Mutating a nanobody against a bacterial DUF6883 domain-containing protein

The site on this bacterial DUF6883 domain-containing protein posed a mixed chemical problem. Valines and tyrosines on its strands lay alongside a loop bearing leucine and tyrosine, with charges of both signs nearby. A binder had to cover nonpolar surface while accommodating polar groups that are costly to take out of water.

Target sequence: MGFLVPRSKLTEYLLNPRHPEGGSKARFFLSRGFPVDAPEVLEAALLAHAQAAQEVQRRPGLYGDGEVLVLRGPLVCPTGPVLLQSVWYRGEGEDTFRLVTAYPWREK

Starting nanobody (VHH): QLQLVESGGGLVQAGGSMRLSCAASGTFDFLNAGWHRQAPGKQRELVAKIVDGRTSYDDSVKGRFTISRDNTKNTVYLQMNSLKVEDTAVYYCAAFSVGRGAEDYWGQGTQVTVSS

Backbone model:
């Protein structure tokens, strides 16, 4: 099972505190020590997270298309591990899950 | 509570144009989104969708309607040109939310009325 983090997802969203939707997510990742100028650090951590995480949800897309995978597990940050939930999508006929979003997860 | 809010509906003369907007209150990622409509006495039908960046349309609206999204504003649009009386319906947006897992959400609808 392969995972891919698109470069634009890192630079324009998860590490961009000015993103209108993702700004709070970017603040989170930056506060955990991920550098803006080396997005490959966050990329590697997200890929390692995906390989080790527990599947908590799997379903088709909104129109019965592709496959959506929700994972939960540790993300190893420069400041130490945190619990992360991430959402991935694999289009019909594709082998690789691409990152959609990720955010910290808190148990009740 | 996560909500989708449609705007832009109203009354327009046949041949006219109108643009509907669908904005989320909260965290969304519109990987999959679409517009549906329901005319009086009819079933809700798909009008246009975006799936993994690819658009598709019901045959009755091809060439007249365009679905699009603004990645910077987390908003989905439906541009409707050359409107016909038969386009009269309540229009609903649907979007895929990823803020707390993966769920489908629907707006409450906006009325579009096309007069001859």
């Amino acid at each position: 099972m392969g995972f891919l983090v698109p470069r634009s997802k890192l630079t324009e969203y998860l590490l961009n505190p000015r993103h209108p939707e993702g700004g709070s997510k970017a603040r989170f990742f930056l506060s955990r020590g991920f550098p803006v100028d080396a997005p490959e650090v966050l990329e590697a951590a997200l890929l390692a997270h995906a390989q080790a995480a527990q599947e908590v949800q799997r379903r088709p897309g909104l129109y019965g298309d592709g496959e959506v995978l929700v994972l939960r597990g540790p993300l190893v940050c420069p400041t130490g591990p945190v619990l992360l939930q991430s959402v991935w999508y694999r289009g019909e006929g594709e082998d690789t899950f691409r990152l959609v979003t990720a955010y910290p997860w808190r148990e009740k | 509570q996560l909500q989708l809010v449609e705007s832009g509906g109203g009354l327009v003369q046949a041949g006219g144009s109108m643009r509907l907007s669908c904005a989320a209150s909260g965290t969304f990622d519109f990987l999959n989104a679409g517009w549906h409509r329901q005319a009086p006495g009819k079933q809700r039908e798909l009008v246009a969708k975006i799936v993994d960046g690819r658009t598709s349309y019901d045959d009755s609206v091809k060439g007249r309607f365009t679905i699009s999204r603004d990645n910077t504003k987390n908003t989905v649009y439906l541009q409707m040109n050359s409107l016909k009386v038969e386009d009269t319906a309540v229009y609903y947006c649907a979007a895929f939310s990823v803020g707390r897992g993966a769920e489908d959400y629907w707006g409450q609808g906006t009325q579009v009325t096309v007069s001859s």

All structures and effects on binding were computed rather than measured. Numbering is sequential along each chain and follows no antibody scheme. Residues belong to the nanobody unless marked as the target's.

At the start, Gly34, His36, Leu46 and Lys49 gathered around target Tyr63. In CDR3, Val98 rested on target Val87, Val100 and Thr101, while Asp104 formed a salt bridge with target Arg59. Each candidate was made from the best design so far, and its mutations were carried forward only if it took over that role.

1. Histidine in place of Asn32, valine in place of Gly34 and methionine in place of Lys49 were predicted to weaken binding greatly. Asn32 had hydrogen-bonded to the backbone of target Leu62, and the others had contacted target Tyr63. No reliable pose emerged to show what replaced these interactions.

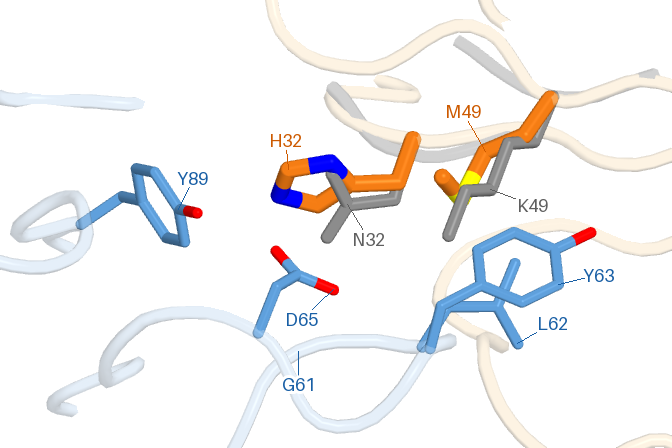
His32 and Met49 (orange) in place of Asn32 and Lys49 (gray), overlaid on the earlier pose near target Leu62, Tyr63 and Asp65 (blue). Only one of the repeated predictions is pictured each time, with dashes for its possible hydrogen bonds; the discussion ignores those that don't recur across predictions.

2. With threonine in place of Asp29, leucine in place of Asp52 and leucine in place of Phe96, the candidate was predicted to bind much more tightly and became the best design so far. Asp29 had lacked a steady partner, whereas Thr29 hydrogen-bonded to target Glu21 and Lys25. Leu52 stayed against target Tyr89, giving up a salt bridge to target Arg98 but removing a negative charge near target Glu94. Leu96 only grazed target Arg59 and Val68, where phenylalanine had packed. The new hydrogen bonds and reduced repulsion may have outweighed the losses.

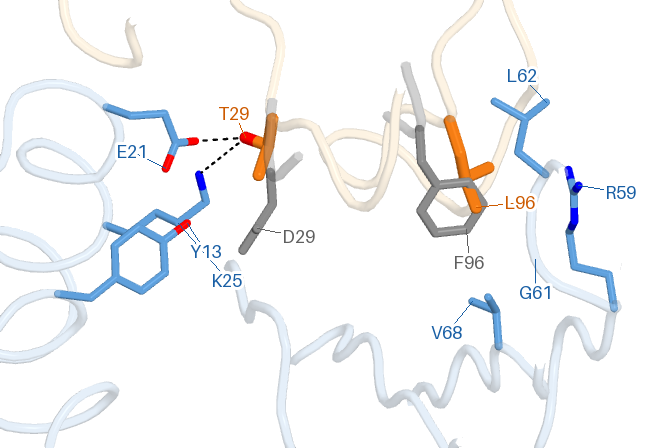
Thr29 and Leu96 in place of Asp29 and Phe96, with target Glu21, Lys25, Arg59 and Val68.

3. Glutamate in place of Val98, histidine in place of Ala102 and glutamine in place of Asp104 made binding far less likely, by the model. The pose was uncertain. Plausible costs were a charge where Val98 had met target Val87, and a neutral amide where Asp104 had paired with target Arg59.

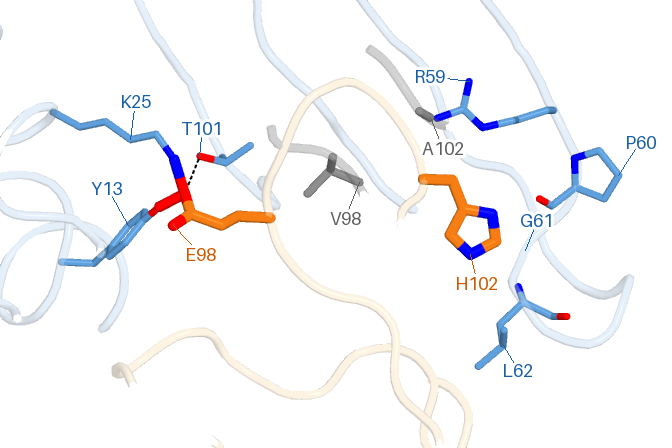
His102 and Glu98 in place of Ala102 and Val98, with target Lys25, Arg59 and Thr101.

4. Histidine in place of Gly101 and tyrosines in place of Ala102 and Glu103 were predicted to diminish binding sharply. The backbones of Gly101 and Ala102 had hydrogen-bonded to target Tyr103 and Gln57, respectively. Bulky rings may have prevented that close approach, although no dependable complex was obtained.

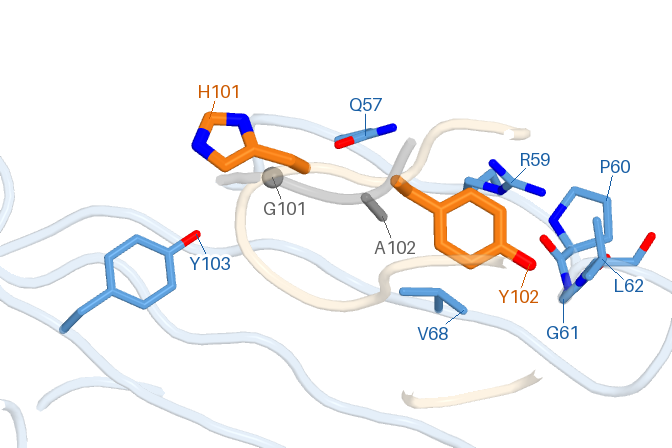
Tyr102 and His101 in place of Ala102 and Gly101, overlaid on the earlier pose near target Gln57 and Tyr103.

5. The candidate with methionine in place of Asn32, valine in place of Ala94 and phenylalanine in place of Gly99 was predicted to bind much more weakly. Position 32 traded a hydrogen bond to target Asp65 for contacts with target Tyr63, Tyr89 and Val100. Val94 pressed on target Leu62 and Tyr63, while Phe99 found no steady partner. The pose shifted and Gly34 lost its bond to target Tyr63, suggesting that the added bulk disturbed the fit.

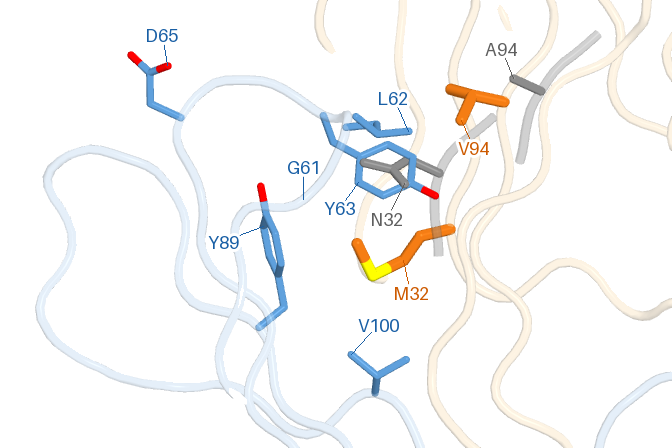
Met32 and Val94 in place of Asn32 and Ala94, with target Leu62, Tyr63 and Tyr89.

6. Tyrosine in place of Arg100, asparagine in place of Gly101 and valine in place of Ala102 were predicted to weaken binding greatly. Tyr100 gained packing against target Tyr103 and Trp105, and Val102 against target Val68. Position 101 lost its backbone bond to target Tyr103, but Gly99 gained one, so the contacts did not explain the result.

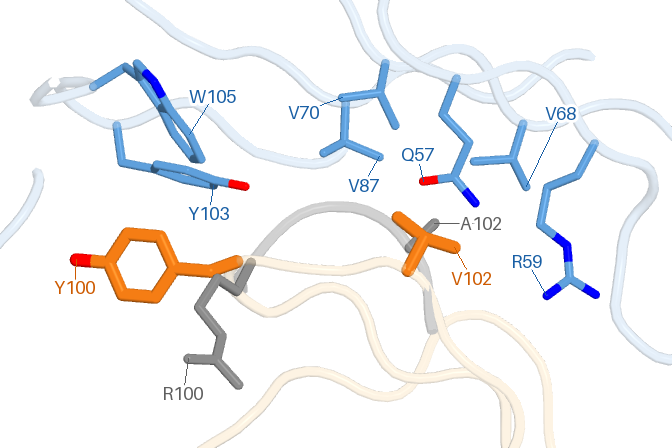
Val102 and Tyr100 in place of Ala102 and Arg100, with target Val68, Tyr103 and Trp105.

7. With valine in place of Leu52, methionine in place of Val98 and leucine in place of Arg100, the nanobody was far less likely to bind, by the model. Leu52 had lain against target Tyr89, and Val98 against target Val87 and Thr101. Both positions stayed nonpolar, so shape may have mattered, but the candidate could not be placed reliably.

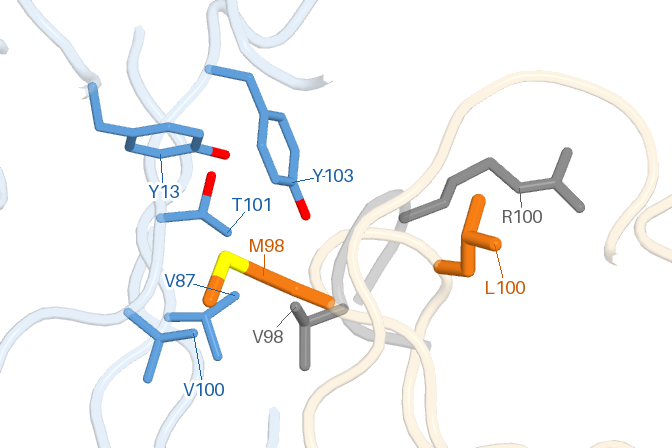
Met98 and Leu100 in place of Val98 and Arg100, overlaid on the earlier pose near target Val87, Thr101 and Tyr103.

8. Aspartate in place of Gly34, leucine in place of Ala94 and asparagine in place of Gly101 were predicted to diminish binding severely. Gly34 and Gly101 had made backbone hydrogen bonds to target Tyr63 and Tyr103, respectively. Every mutation added bulk, making crowding plausible, though there was no trustworthy pose to confirm it.

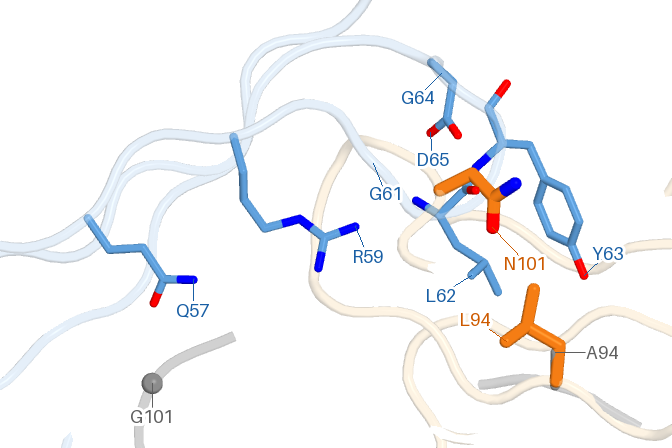
Asn101 and Leu94 in place of Gly101 and Ala94, overlaid on the earlier pose near target Gln57, Leu62 and Tyr63.

9. Glutamine in place of Gly34, isoleucine in place of Leu96 and alanine in place of Gly101 gave a candidate predicted to bind more weakly. Gln34 and Ile96 both settled against target Leu62. This apparently did not repay the loss of the glycines' bonds to target Tyr63 and Tyr103, and of Thr29's bond to target Glu21.

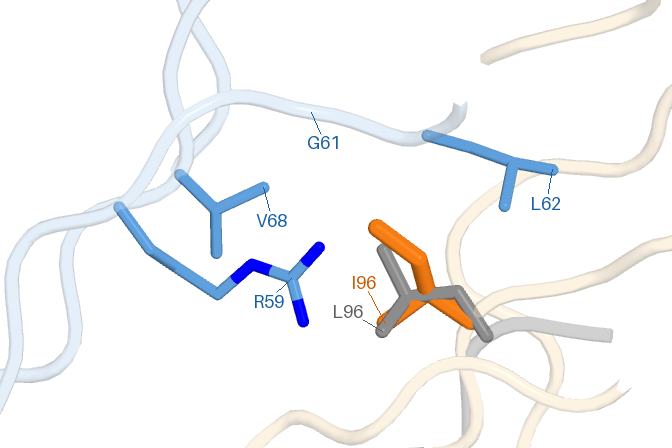
Ile96 in place of Leu96, with target Arg59, Gly61, Leu62 and Val68.

10. Phenylalanine in place of Leu52, tyrosine in place of Leu96 and valine in place of Gly101 were predicted to weaken binding greatly. Larger side chains may have fitted poorly where Leu52 had met target Tyr89 and Gly101 had met target Tyr103. The new arrangement remained unresolved.

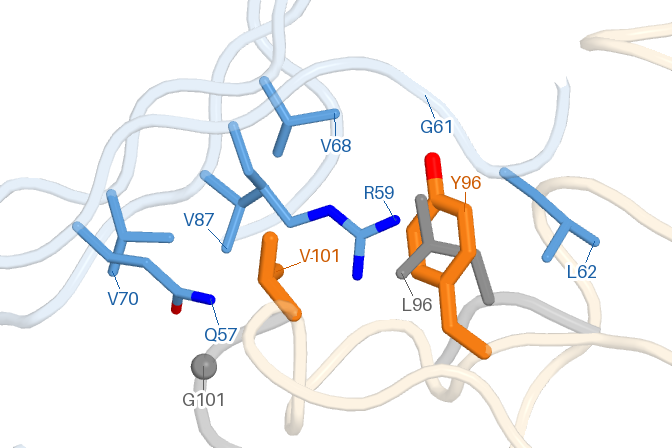
Val101 and Tyr96 in place of Gly101 and Leu96, overlaid on the earlier pose near target Gln57, Arg59 and Leu62.

11. Isoleucine in place of Asn32, asparagine in place of Leu96 and glutamine in place of Ala102 left the nanobody much less likely to bind, by the model. Asn32 had hydrogen-bonded to target Asp65, and Ala102 to target Gln57. Without a credible new pose, the cause stayed unclear.

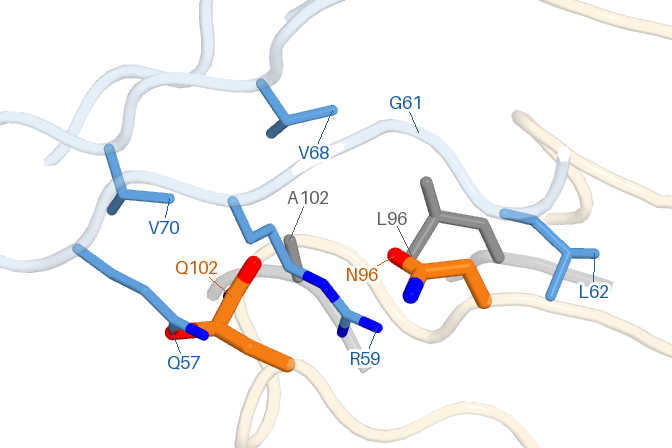
Gln102 and Asn96 in place of Ala102 and Leu96, with target Gln57, Leu62 and Val68.

12. Serine in place of Asn32, valine in place of Ala33 and aspartate in place of Gly99 were predicted to strengthen binding, and were carried forward. Gly99 had only brushed target Tyr103, whereas Asp99 made a backbone bond to it and a salt bridge with target Lys25. Ser32 and Val33 made little contact. Target Asp65 lost its bond to position 32 but paired with Lys49. Better charge pairing was a likely contributor, though no mutation was tested alone.

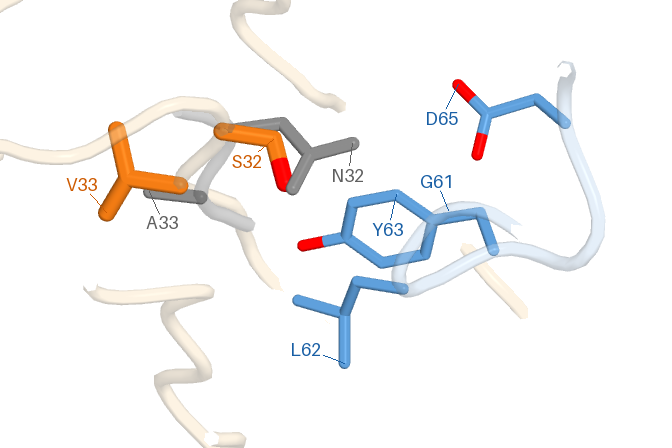
Ser32 and Val33 in place of Asn32 and Ala33, with target Leu62, Tyr63 and Asp65.

13. With glycine in place of Asp99, tyrosine in place of Arg100 and valine in place of Ala102, the candidate was predicted to bind more weakly. Target Lys25 lost its links to Asp99 and Thr29, and Gly101 lost its bond to target Tyr103. Removing Arg100's charge near target Lys108 and packing Val102 against target Arg59 apparently did not compensate.

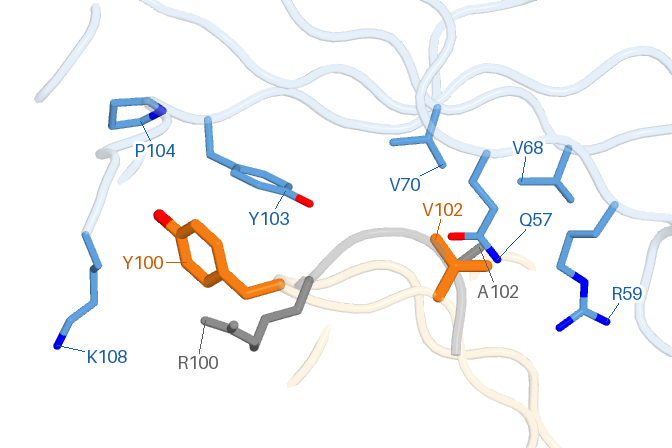
Val102 and Tyr100 in place of Ala102 and Arg100, with target Arg59, Tyr103 and Lys108.

14. Lysine in place of Thr27, aspartate in place of Val33 and tyrosine in place of Asp104 were predicted to diminish binding sharply. Position 27 lost its packing against target Glu21, and Tyr104 lay against target Arg59 without the former salt bridge. Arg69's bridge to target Glu21 also disappeared. These losses may have outweighed new hydrogen bonds to target Pro60 and Tyr63.

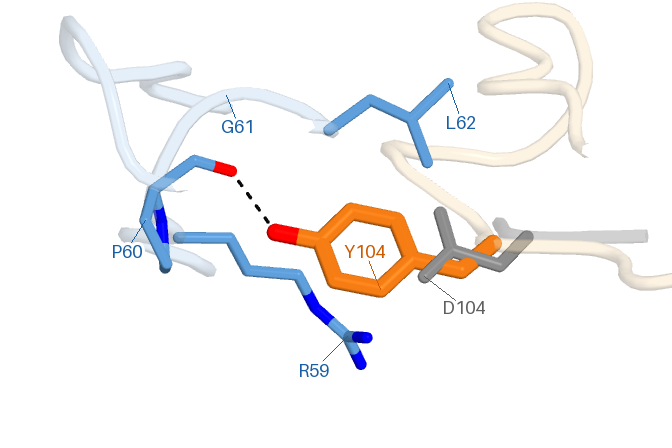
Tyr104 in place of Asp104, with target Arg59, Pro60 and Leu62.

15. Tyrosine in place of Leu31, alanine in place of Gly34 and proline in place of Leu52 made binding far less likely, by the model. Both leucines had covered target Tyr89 and Val100. A larger ring and a backbone-constraining proline might have disrupted that cover, but the model settled on no firm pose.

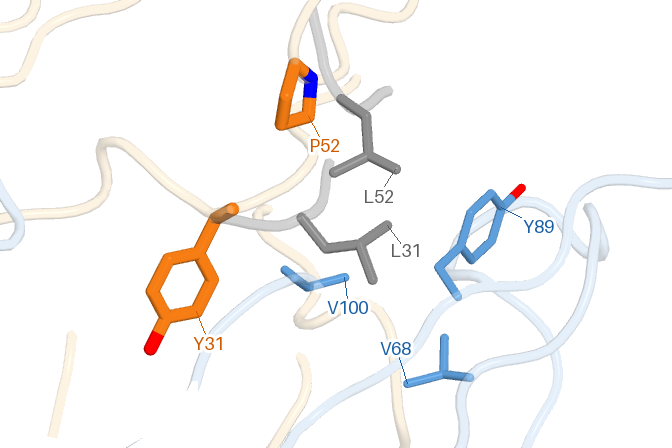
Tyr31 and Pro52 in place of Leu31 and Leu52, overlaid on the earlier pose near target Val68, Tyr89 and Val100.

16. The candidate with arginine in place of Val51, isoleucine in place of Leu96 and valine in place of Asp99 was predicted to bind much more weakly. Its placement was doubtful. Val51 had offered target Tyr89 a compact nonpolar contact, and Val99 could not reproduce the salt bridge to target Lys25, so either change could have contributed.

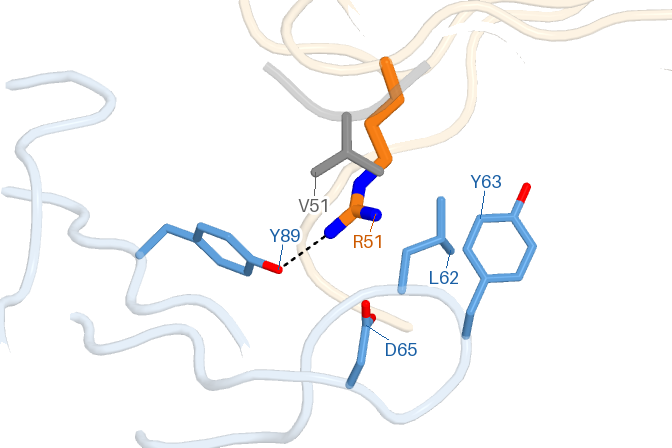
Arg51 in place of Val51, with target Tyr63, Asp65 and Tyr89.

17. Histidine in place of Phe28, glutamate in place of Ser32 and valine in place of Ala102 were predicted to boost binding, giving a new best design so far. His28, like Phe28, scarcely reached target Glu21. Glu32 gained packing and a hydrogen bond to the backbone of target Leu62, despite lying near the like-charged target Asp65. Val102 kept the backbone bond to target Gln57 and added contacts with target Arg59, Val68 and Val70. Target Tyr63 lost its bond to Gly34 but gained one to His36. Fuller packing probably helped, though Val102 had also appeared in candidates 6 and 13.

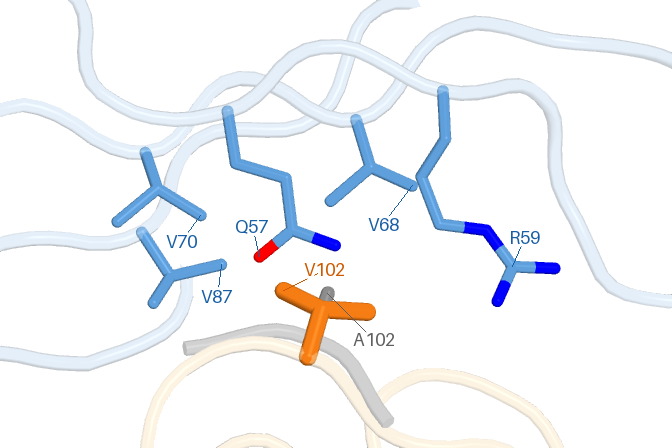
Val102 in place of Ala102, with target Gln57, Arg59, Val68 and Val70.

18. Alanine in place of Leu31 and aspartates in place of Ser97 and Gly101 were predicted to weaken binding. Ala31 retained little of leucine's contact with target Val68, Tyr89 and Val100. Neither new aspartate found a steady partner, and positions 99 and 101 lost their backbone bonds to target Tyr103. Both kinds of loss plausibly mattered.

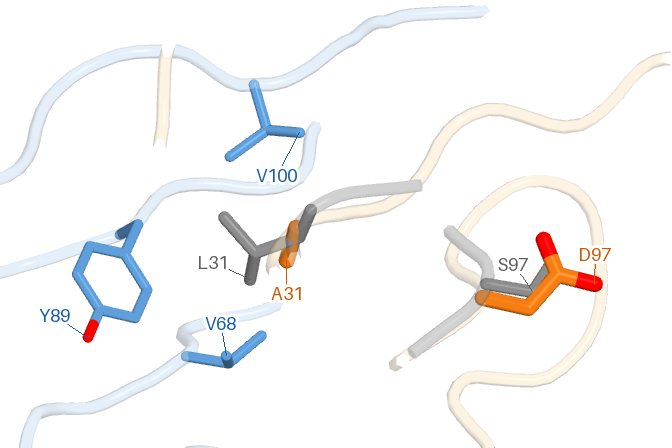
Ala31 and Asp97 in place of Leu31 and Ser97, with target Val68, Tyr89 and Val100.

19. With methionine in place of Glu32, glutamate in place of Ala94 and valine in place of Asp99, the nanobody was far less likely to bind, by the model. The mutations removed the side chains that had bonded to target Leu62 and Lys25, and put a charge where Ala94 had skimmed target Leu62 and Tyr63. No convincing complex emerged to distinguish these possible costs.

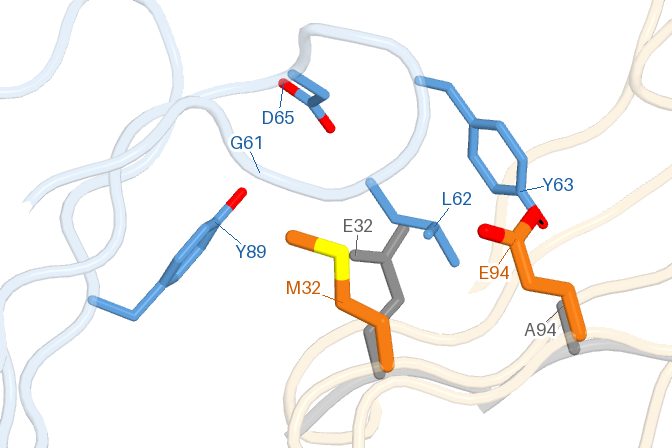
Met32 and Glu94 in place of Glu32 and Ala94, with target Leu62, Tyr63 and Asp65.

The overall best was candidate 17, which also carried the mutations retained from candidates 2 and 12. It was predicted to bind much more tightly than the starting nanobody, with a confidently modelled interface.

Final sequence: QLQLVESGGGLVQAGGSMRLSCAASGTHTFLEVGWHRQAPGKQRELVAKIVLGRTSYDDSVKGRFTISRDNTKNTVYLQMNSLKVEDTAVYYCAALSVDRGVEDYWGQGTQVTVSS

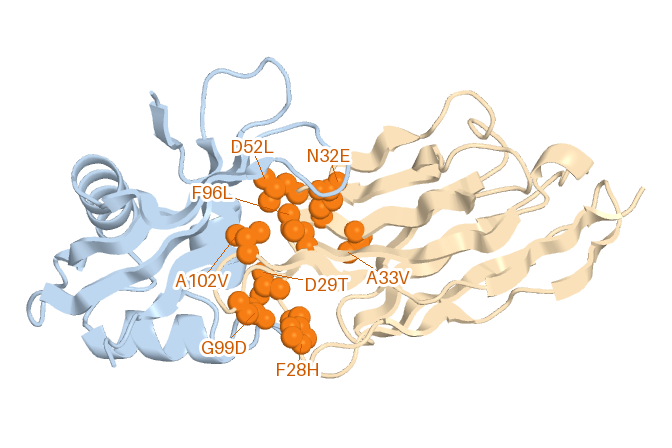
The final complex, with the target pale blue, the nanobody pale orange and side chains that differ from the start as orange spheres.

The predictions favored medium-sized aliphatic side chains over the target's strands. Leu31, Val51 and Leu52 covered target Tyr89 and its surroundings, Val98 met target Val87 and Val100, and Val102 met target Val68 and Val70. Target Leu62 and Tyr63 were held by hydrogen bonds from Glu32 and His36 and by packing from Leu46, Leu96 and Trp106.

Around this surface, the predictions favored matched polar partners: Thr29 and Asp99 for target Lys25, Asp104 for target Arg59, and Lys49, Arg54 and Arg69 for target Asp65, Glu94 and Glu21, respectively. They disfavored every candidate that replaced Gly34 or Gly101, enlarged Ala94, altered Leu31, Leu52 or Val98, or removed the acid at 99 or 104. Because mutations always came in groups, these preferences were inferred from combinations. Together they pointed toward keeping the close backbone approaches and salt bridges, and avoiding extra bulk that comes at their expense.